The target is the ANTAR domain-containing protein from Mycobacteriaceae, and the binder is a nanobody; each chain is numbered sequentially from its first residue.

Target sequence: MAEEIRQLQRALETRDVIGQAKGMLMERFDIDAAAAFDLQVRLSQTLSTPLAEPAHKLIQIDHPNR

Starting nanobody sequence: QVQLVESGGGLVQAGGSLRLSCAASGFTVIYNYMHWYRQAPGKEREWVAAIEPLSDDTHYADSVKGRFTISRDNAKNTVYLQMNSLKPEDTAVYYCNVNDPDDDDPDAIYWGQGTQVTVSA

Here is the predicted structure of the unmutated complex.
């Protein structure tokens, strides 16, 4: 029960962060949603990091501190 | 313990169909981004499809869009790749993938052993 709630919360946060990064990539690079998601997947695999990690850093670059 | 087991590969004629399965254990597929990748002989592994956690939102590489469908069955904790209108260039080993599937093993990347798909002309 508590573990399931934690997994749900993590999943929602991950989706939110990846969705925000996708929108930023689409706007900044004038690319479609498929290309923006593909870029995030490629970064995750190349850097050997979770899918959310590149997304998190992209959001911070655009909205640093606050 | 996290484990991914692919199945359903085989030899099929061009224009045919196959459905791949990825049975997952040690984590819950609905809470994770689940991916299919493939690797043809002499080539780098390429991303094929993804399904988002908690929704039916899906993403596809341009080369398979309109022909492949990723889905999941939460009761069986299994992800599928329905492959239609197969072409010889779809010949590859297909891999199921999950990244960071739970709190106890953060930053971990898991792959299955893969299942061979061969499409004859």
């Amino acid at each position: 029960m508590a573990e399931e709630i934690r997994q749900l919360q993590r999943a929602l946060e991950t989706r939110d962060v990846i969705g925000q990064a996708k929108g930023m990539l689409m706007e900044r690079f004038d690319i479609d949603a498929a290309a923006a998601f593909d870029l995030q997947v490629r970064l995750s695999q190349t850097l050997s990091t979770p899918l959310a990690e590149p997304a998190h850093k992209l959001i911070q670059i655009d909205h640093p501190n606050r | 313990q996290v484990q991914l087991v692919e199945s359903g590969g085989g030899l099929v004629q061009a224009g045919g169909s196959l459905r791949l399965s990825c049975a997952a254990s040690g984590f819950t597929v609905i809470y994770n981004y689940m991916h299919w990748y493939r690797q043809a002989p002499g080539k780098e592994r390429e991303w094929v499809a993804a399904i988002e956690p908690l929704s039916d939102d899906t993403h596809y590489a341009d080369s398979v869009k309109g022909r492949f469908t990723i889905s999941r069955d939460n009761a069986k904790n299994t992800v599928y790749l329905q492959m239609n209108s197969l072409k010889p260039e779809d010949t590859a080993v297909y891999y199921c993938n999950v990244n960071d599937p739970d709190d106890d093993d953060p930053d971990a990347i898991y792959w299955g052993q893969g299942t061979q798909v061969t499409v004859s002309a």

Nothing here was measured in a binding experiment: the structures and the effects of every mutation alike are computed by a structure prediction model.

The first mutant combined Tyr31Gln in CDR1 with Pro53Ala in CDR2, and its predicted binding was reduced relative to the starting design, which remained the running best. In that design, the binder's Tyr31 hydrogen-bonded to the target's Glu4 and packed against Glu4, Gln7, Leu8 and Ala11, while Pro53 packed on the target's Arg15 and hydrogen-bonded to it through its backbone. Neither replacement was placed with confidence. Both new side chains offer less surface for packing, a plausible cause, but the pair cannot be separated here.

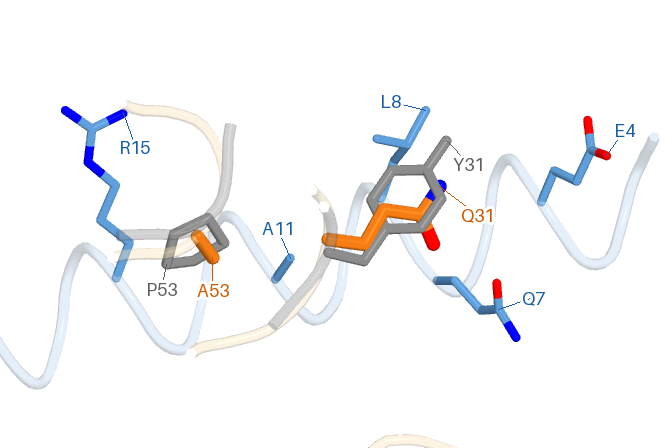
Tyr31Gln and Pro53Ala in close-up, with the old side chains gray, the new ones orange, and the target's Glu4, Gln7, Leu8, Ala11 and Arg15 blue. Throughout, dashed lines are the polar contacts of just the one model drawn; some don't hold up in repeat predictions, and the text doesn't count them.

Next came Asn99Asp, a single mutation in CDR3 of the starting design. Predicted binding improved, and the mutant became the running best. Asn99 had packed on the target's Pro50; Asp99 kept that contact and added a side-chain hydrogen bond to the backbone of the target's Leu51. Nearby, the binder's Ile109 also came to pack on Pro50. The added hydrogen bond probably accounts for some of the gain.

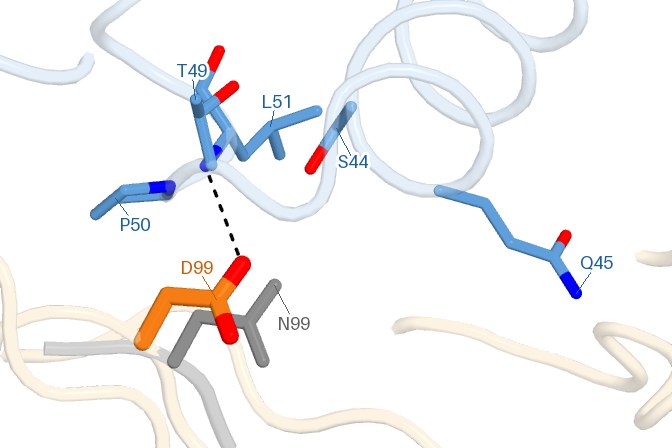
Asn99Asp in close-up, with the target's Ser44, Gln45, Thr49, Pro50 and Leu51.

Tyr31Gln was then tried alone, on the Asp99 design. This mutation was expected to hurt binding, and the running best stood. Tyr31 now packed on the target's Gln7, Leu8 and Ala11; Gln31 kept Gln7 and Ala11 but lost Leu8. A salt bridge between the binder's Asp103 and the target's Arg10 disappeared as well. Glutamine is polar and lacks tyrosine's aromatic ring, so it is probably a weaker partner for Leu8.

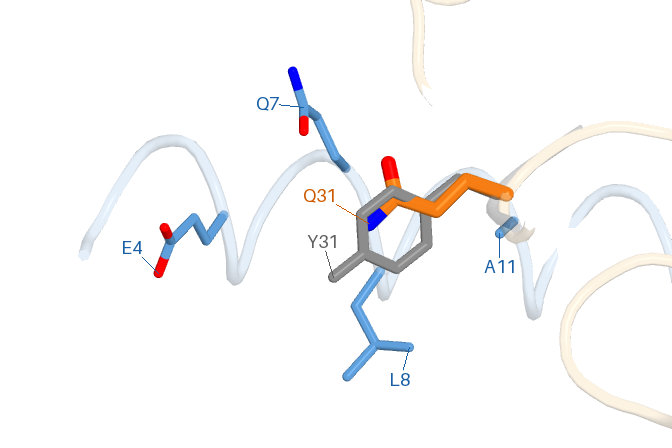
Tyr31Gln in close-up, with the target's Glu4, Gln7, Leu8 and Ala11.

Two neighboring CDR3 mutations followed, Asp100His and Pro101Leu. Together they reduced predicted binding, so the running best was kept. Asp100 had packed on the target's Pro50 and made a backbone hydrogen bond to Arg10. His100 packed on the target's Ala52 instead, giving up both contacts, whereas Leu101 preserved the backbone hydrogen bond to Arg10 that Pro101 had made. The lost packing on Pro50 may have mattered, though the double mutant does not show which mutation was at fault.

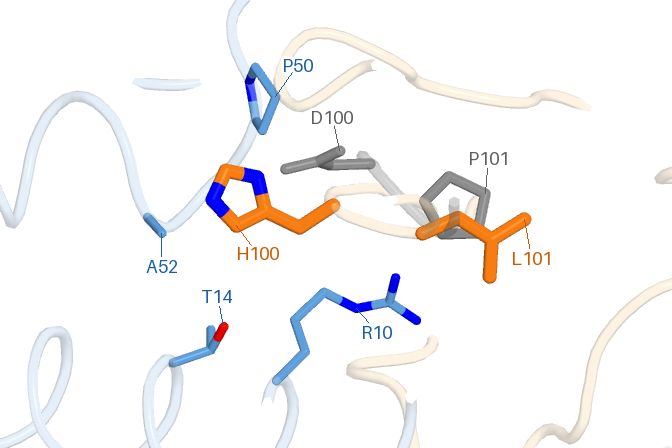
Asp100His and Pro101Leu in close-up, with the target's Arg10, Thr14, Pro50 and Ala52.

In CDR2, Leu54Glu was tested by itself. Predicted binding fell sharply, and the mutation was not carried forward. Leu54 had packed on the target's Leu8, Ala11 and Leu12, three apolar residues. Glu54 had no confidently predicted position. In this background, the likely cost was exchanging an apolar side chain for a charged one beside such neighbors.

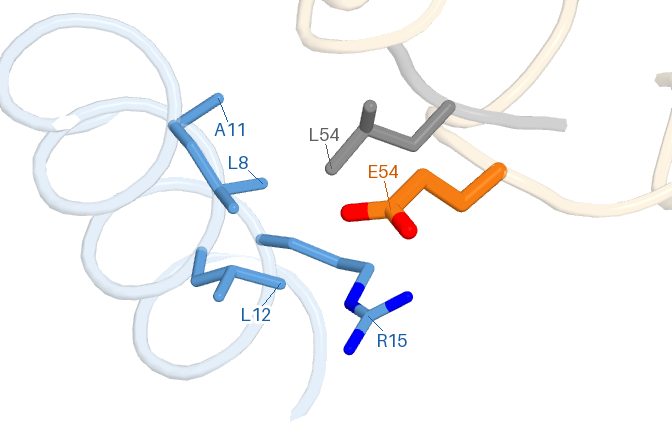
Leu54Glu in close-up, with the target's Leu8, Ala11, Leu12 and Arg15.

The next mutant paired Tyr31Val in CDR1 with Ile109Ser in CDR3. It was predicted to bind far less well, leaving the running best in place. Before the change, Tyr31 covered the target's Gln7, Leu8 and Ala11, and Ile109 packed on Ser48, Thr49 and Pro50. Neither Val31 nor Ser109 was confidently positioned. Both mutations shrink the side chain, which could weaken packing at two separate places, but their shares of the loss are unknown.

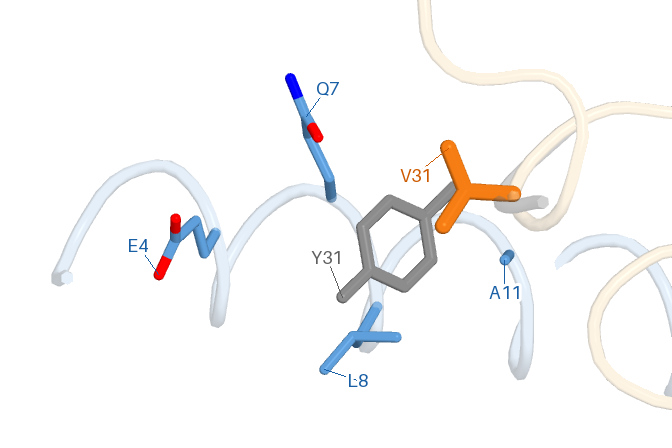
Tyr31Val in close-up, with the target's Glu4, Gln7, Leu8 and Ala11.

Tyr33Asp changed another CDR1 tyrosine. The mutation was expected to hurt binding badly, and the running best did not change. Tyr33 had packed on the target's Thr14, Arg15, Ile18, Phe37 and Leu51, a broad and mostly apolar set of contacts. Asp33 could not be placed confidently. A small, charged side chain probably cannot replace the tyrosine's aromatic packing there.

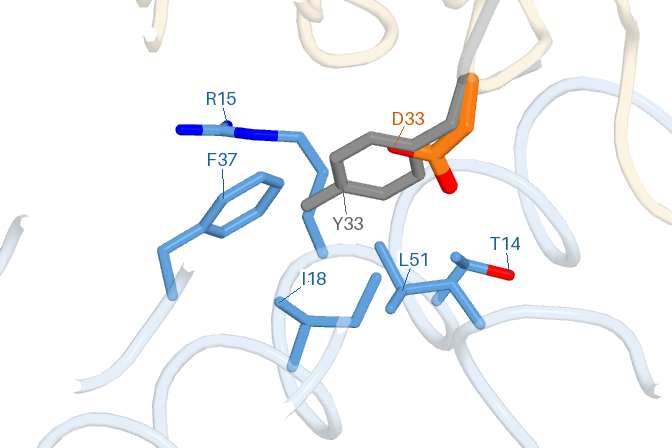
Tyr33Asp in close-up, with the target's Thr14, Arg15, Ile18, Phe37 and Leu51.

At the same position, Tyr33Lys tried the opposite charge. Predicted binding was again greatly reduced, and Tyr33 stayed. Lysine is longer than aspartate, yet it too lacked a confident position among Thr14, Arg15, Ile18, Phe37 and Leu51. With both charges failing, the missing aromatic packing is a more economical explanation than the sign of the charge.

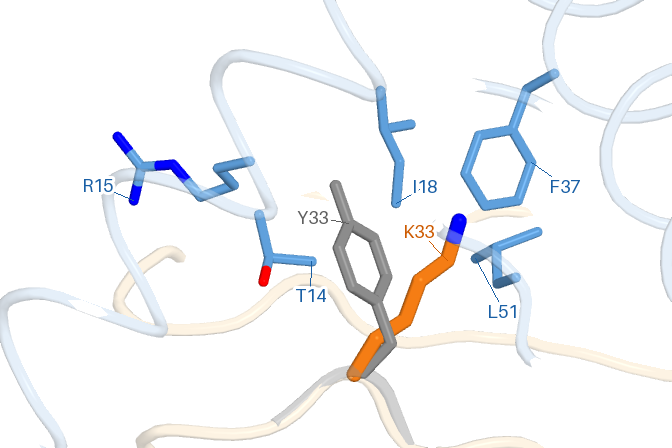
Tyr33Lys, laid onto the earlier design's pose, with the target's Thr14, Arg15, Ile18, Phe37 and Leu51.

A quadruple mutant then brought together Tyr31Val in CDR1 and Asp99Tyr, Asp103Lys and Ile109Thr in CDR3. Its predicted binding was much reduced, and none of the four was retained. The running best had used Tyr31 against Gln7, Leu8 and Ala11; Asp99 against Pro50 and the backbone of Leu51; Asp103 in salt bridges with the target's Arg6 and Arg10; and Ile109 against Ser48, Thr49 and Pro50. No replacement was confidently placed. Asp103Lys sets a positive charge facing two arginines, so repulsion may have contributed, but the mutations were not tested separately.

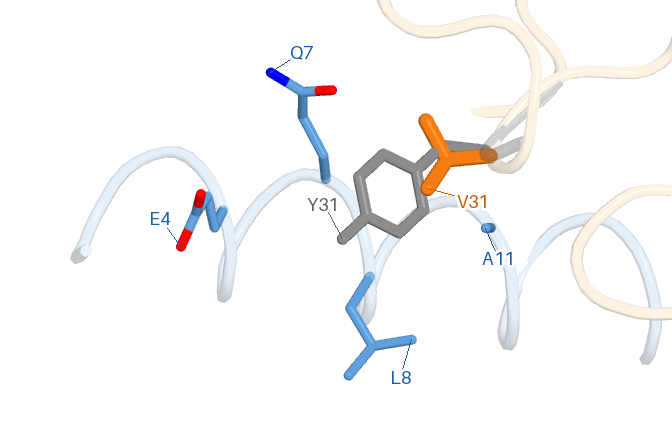
Tyr31Val, laid onto the earlier design's pose, with the target's Glu4, Gln7, Leu8 and Ala11.

His59Trp in CDR2 and Pro106Phe in CDR3 were introduced together. Predicted binding improved, and this mutant became the running best. His59 had packed only on the target's Phe37, while Trp59 reached Lys22, Ala33, Ala34 and Phe37. Pro106 had been at the edge of contact with Pro50, and Phe106 made no steady contact with the target. The larger aromatic surface of Trp59 is therefore the likelier source of the gain, though the pair was not separated.

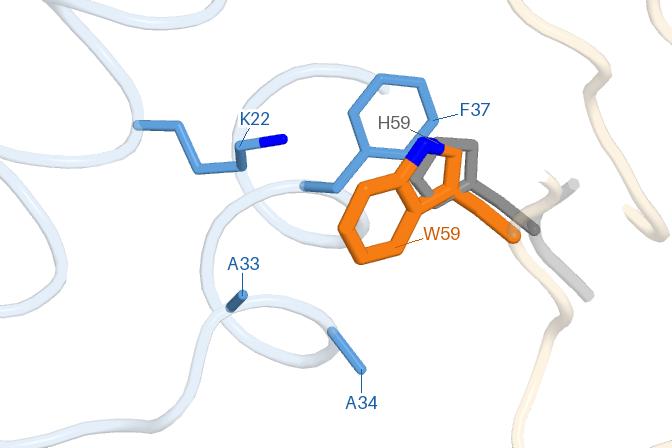
His59Trp in close-up, with the target's Lys22, Ala33, Ala34 and Phe37.

Four mutations were added to that design: His35Ile in CDR1, Leu54Glu in CDR2, and Asp99His and Asp107His in CDR3. Predicted binding improved once more, and all four were carried forward. Ile35 touched the target only slightly, as His35 had. Glu54 retained packing on Leu8, lost Ala11 and Leu12, and made a backbone hydrogen bond to Arg15. His99 kept the packing on Pro50 and the side-chain hydrogen bond to the backbone of Leu51, and added packing on Leu51. His107 gained packing and a hydrogen bond with the target's Glu53, where Asp107 had made no steady contact. Removing an acid near Glu53 is a plausible benefit, but the gain belongs to the group. The contacts do not explain why Leu54Glu was tolerated here after failing alone.

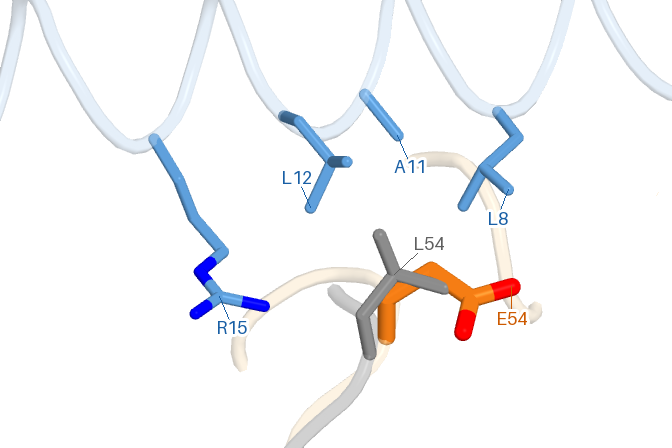
Leu54Glu in close-up, with the target's Leu8, Ala11, Leu12 and Arg15.

Another quadruple mutant carried Tyr31Phe and Asn32Leu in CDR1, Ser55Val in CDR2 and His99Glu in CDR3. It was predicted to bind far more weakly, so the running best was unchanged. Phe31 and Glu99 kept their predecessors' listed contacts, and Val55, like Ser55, only grazed Arg15. Asn32, however, had hydrogen-bonded to the target's Arg10, and Leu32 made no steady contact. Elsewhere, Glu54 lost its backbone hydrogen bond to Arg15, and Asp100 its packing on Pro50. Leucine's side chain cannot hydrogen-bond, so Asn32Leu may have contributed, but no single mutation can be blamed.

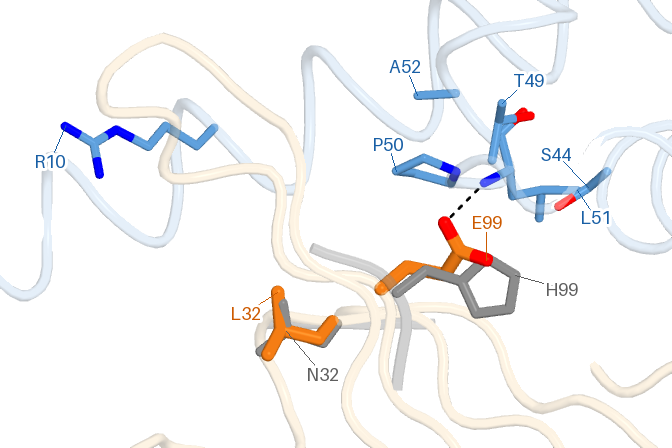
His99Glu and Asn32Leu in close-up, with the target's Arg10, Ser44, Thr49, Pro50, Leu51 and Ala52.

Asp100Pro was a lone mutation in CDR3. It improved predicted binding and became part of the running best. Asp100 had packed on Pro50 and hydrogen-bonded to Arg10 through its backbone; Pro100 kept only the packing. Around it, Ile35 gained packing on Leu51, Pro101 on Arg10 and Asp102 on Ala52, while salt bridges from Glu52 to Lys22 and from Asp103 to Arg6 were lost. Proline's rigidity may favor this loop arrangement, enough to offset those losses.

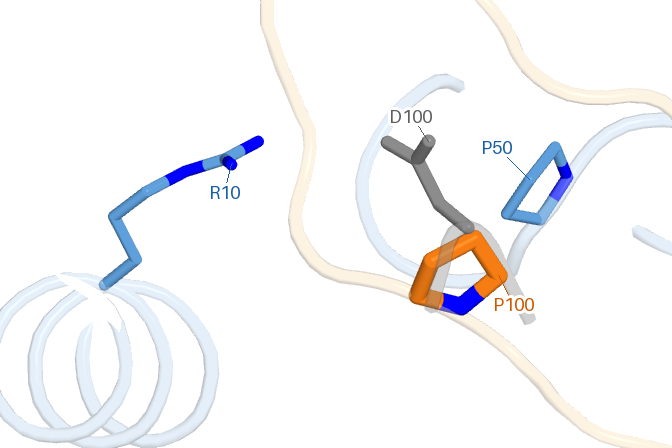
Asp100Pro in close-up, with the target's Arg10 and Pro50.

Trp59Val tested the CDR2 tryptophan on its own. Predicted binding dropped steeply, and Trp59 was kept. Of its contacts with Lys22, Ala33, Ala34 and Phe37, Val59 retained only Phe37; Ile35 also lost packing on the target's Val41. Valine is probably too small to cover the surface that tryptophan reached.

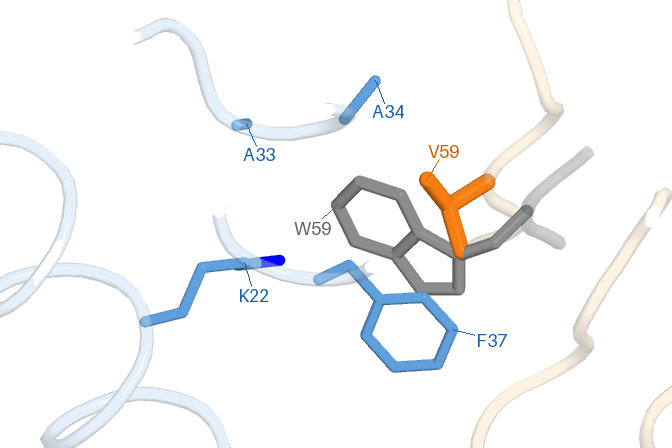
Trp59Val in close-up, with the target's Lys22, Ala33, Ala34 and Phe37.

The following mutant joined Thr28Asp in CDR1, Glu54Val in CDR2, and Asp102Tyr and Phe106Tyr in CDR3. Predicted binding was reduced, and the running best remained. Asp28 met Gln7 as marginally as Thr28 had. Val54 packed on Leu8 and Leu12 but lost the backbone hydrogen bond to Arg15. Tyr102 still packed on Ala52, Glu53 and His56, and Tyr106 gained only a glancing contact with Pro50. Asp103 also lost its salt bridge with Arg10. That lost charge pairing may help explain the result, but its cause among the four mutations is unclear.

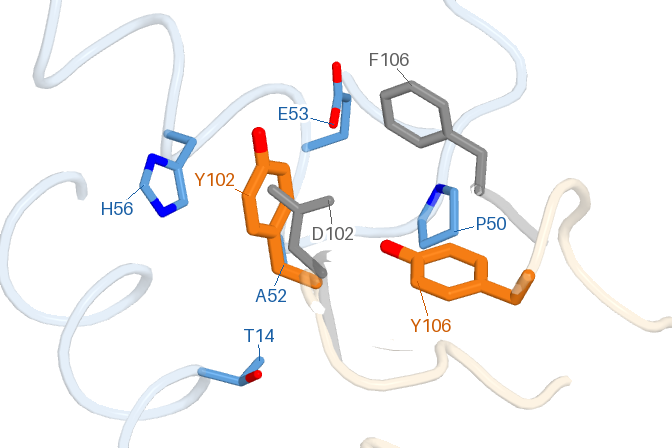
Asp102Tyr and Phe106Tyr in close-up, with the target's Thr14, Pro50, Ala52, Glu53 and His56.

Ile109Trp, again in CDR3, was a single mutation. Predicted binding was essentially unchanged, and Ile109 was retained. Ile109 had packed on Thr49 and Pro50; Trp109 packed on Ser48 and Thr49. One contact was exchanged for another, which may be why the larger aromatic side chain brought no clear advantage.

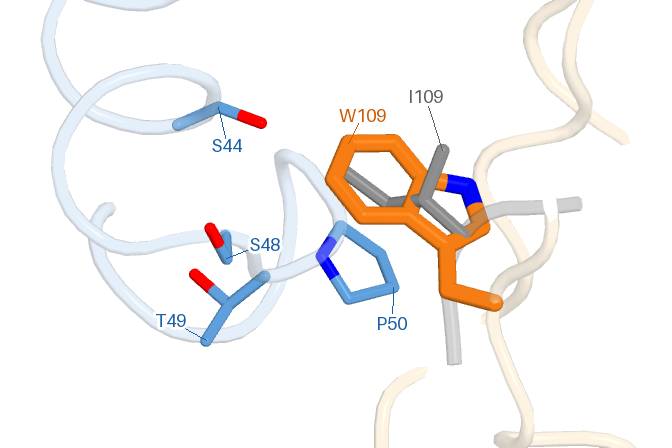
Ile109Trp in close-up, with the target's Ser44, Ser48, Thr49 and Pro50.

A further mutant combined Tyr33His in CDR1, Ala50Gln and Glu54Ile in CDR2, and Pro101Leu in CDR3. It was predicted to bind far less well, and none of its mutations was adopted. The running best had Tyr33 on Thr14, Arg15, Ile18, Phe37 and Leu51, Ala50 on Phe37, Glu54 on Leu8 with a backbone hydrogen bond to Arg15, and Pro101 on Arg10. All four replacements lacked confident positions. Histidine offers less aromatic surface than tyrosine, a possible factor, but the combination isolates no cause.

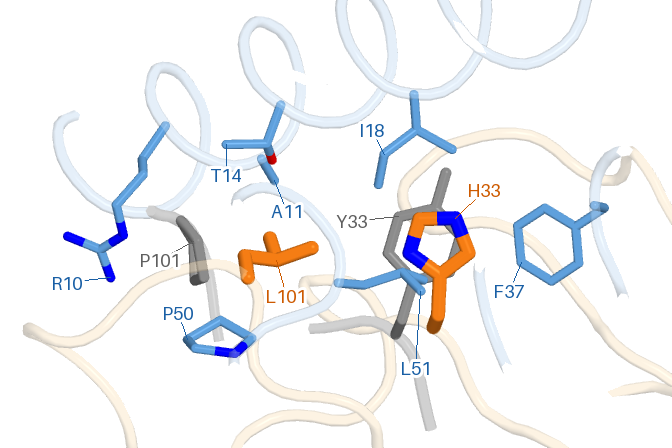
Tyr33His and Pro101Leu in close-up, with the target's Arg10, Ala11, Thr14, Ile18, Phe37, Pro50 and Leu51.

The best design overall was the Asp100Pro mutant, whose predicted binding was far better than the starting design's. It carries His35Ile, Leu54Glu, His59Trp, Asn99His, Asp100Pro, Pro106Phe and Asp107His.

Final nanobody sequence: QVQLVESGGGLVQAGGSLRLSCAASGFTVIYNYMIWYRQAPGKEREWVAAIEPESDDTWYADSVKGRFTISRDNAKNTVYLQMNSLKPEDTAVYYCNVHPPDDDDFHAIYWGQGTQVTVSA

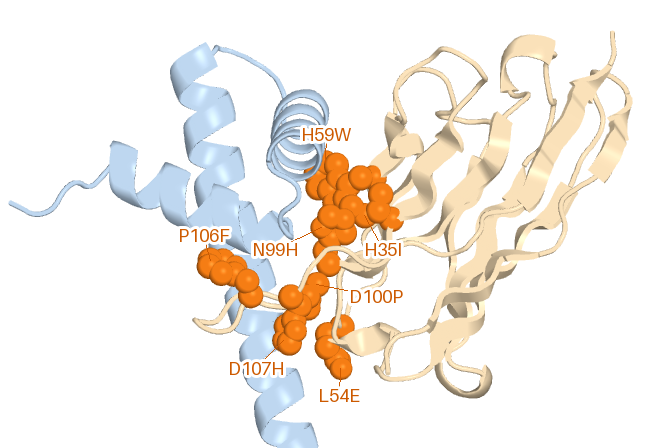
The whole final complex, with the target pale blue, the binder pale orange, and the side chains that differ from the start shown as orange spheres.

For this target, the predictions favor a binder with broad aromatic side chains at two central positions. Tyr33 should cover Thr14, Ile18, Phe37 and Leu51, and neither charge was tolerated in its place. Trp59 should span Lys22, Ala33, Ala34 and Phe37, where valine fell well short. Tyr31 is favored over glutamine beside Leu8; valine and phenylalanine appeared there only in losing combinations. In CDR3, position 99 wants a side chain that packs on Pro50 and hydrogen-bonds to the backbone of Leu51, as aspartate and histidine both did, while proline at 100 suits the contact with Pro50. Position 109 accepts isoleucine or tryptophan about equally, and small polar replacements are doubtful. Acidic Glu52 and Asp103 match the target's arginines, so reversing their charge looks risky, though only Asp103Lys was tried, and never alone. Position 54 depends on its surroundings: glutamate failed in one background and was accepted with other changes in another, so it is best tested afresh in each new design.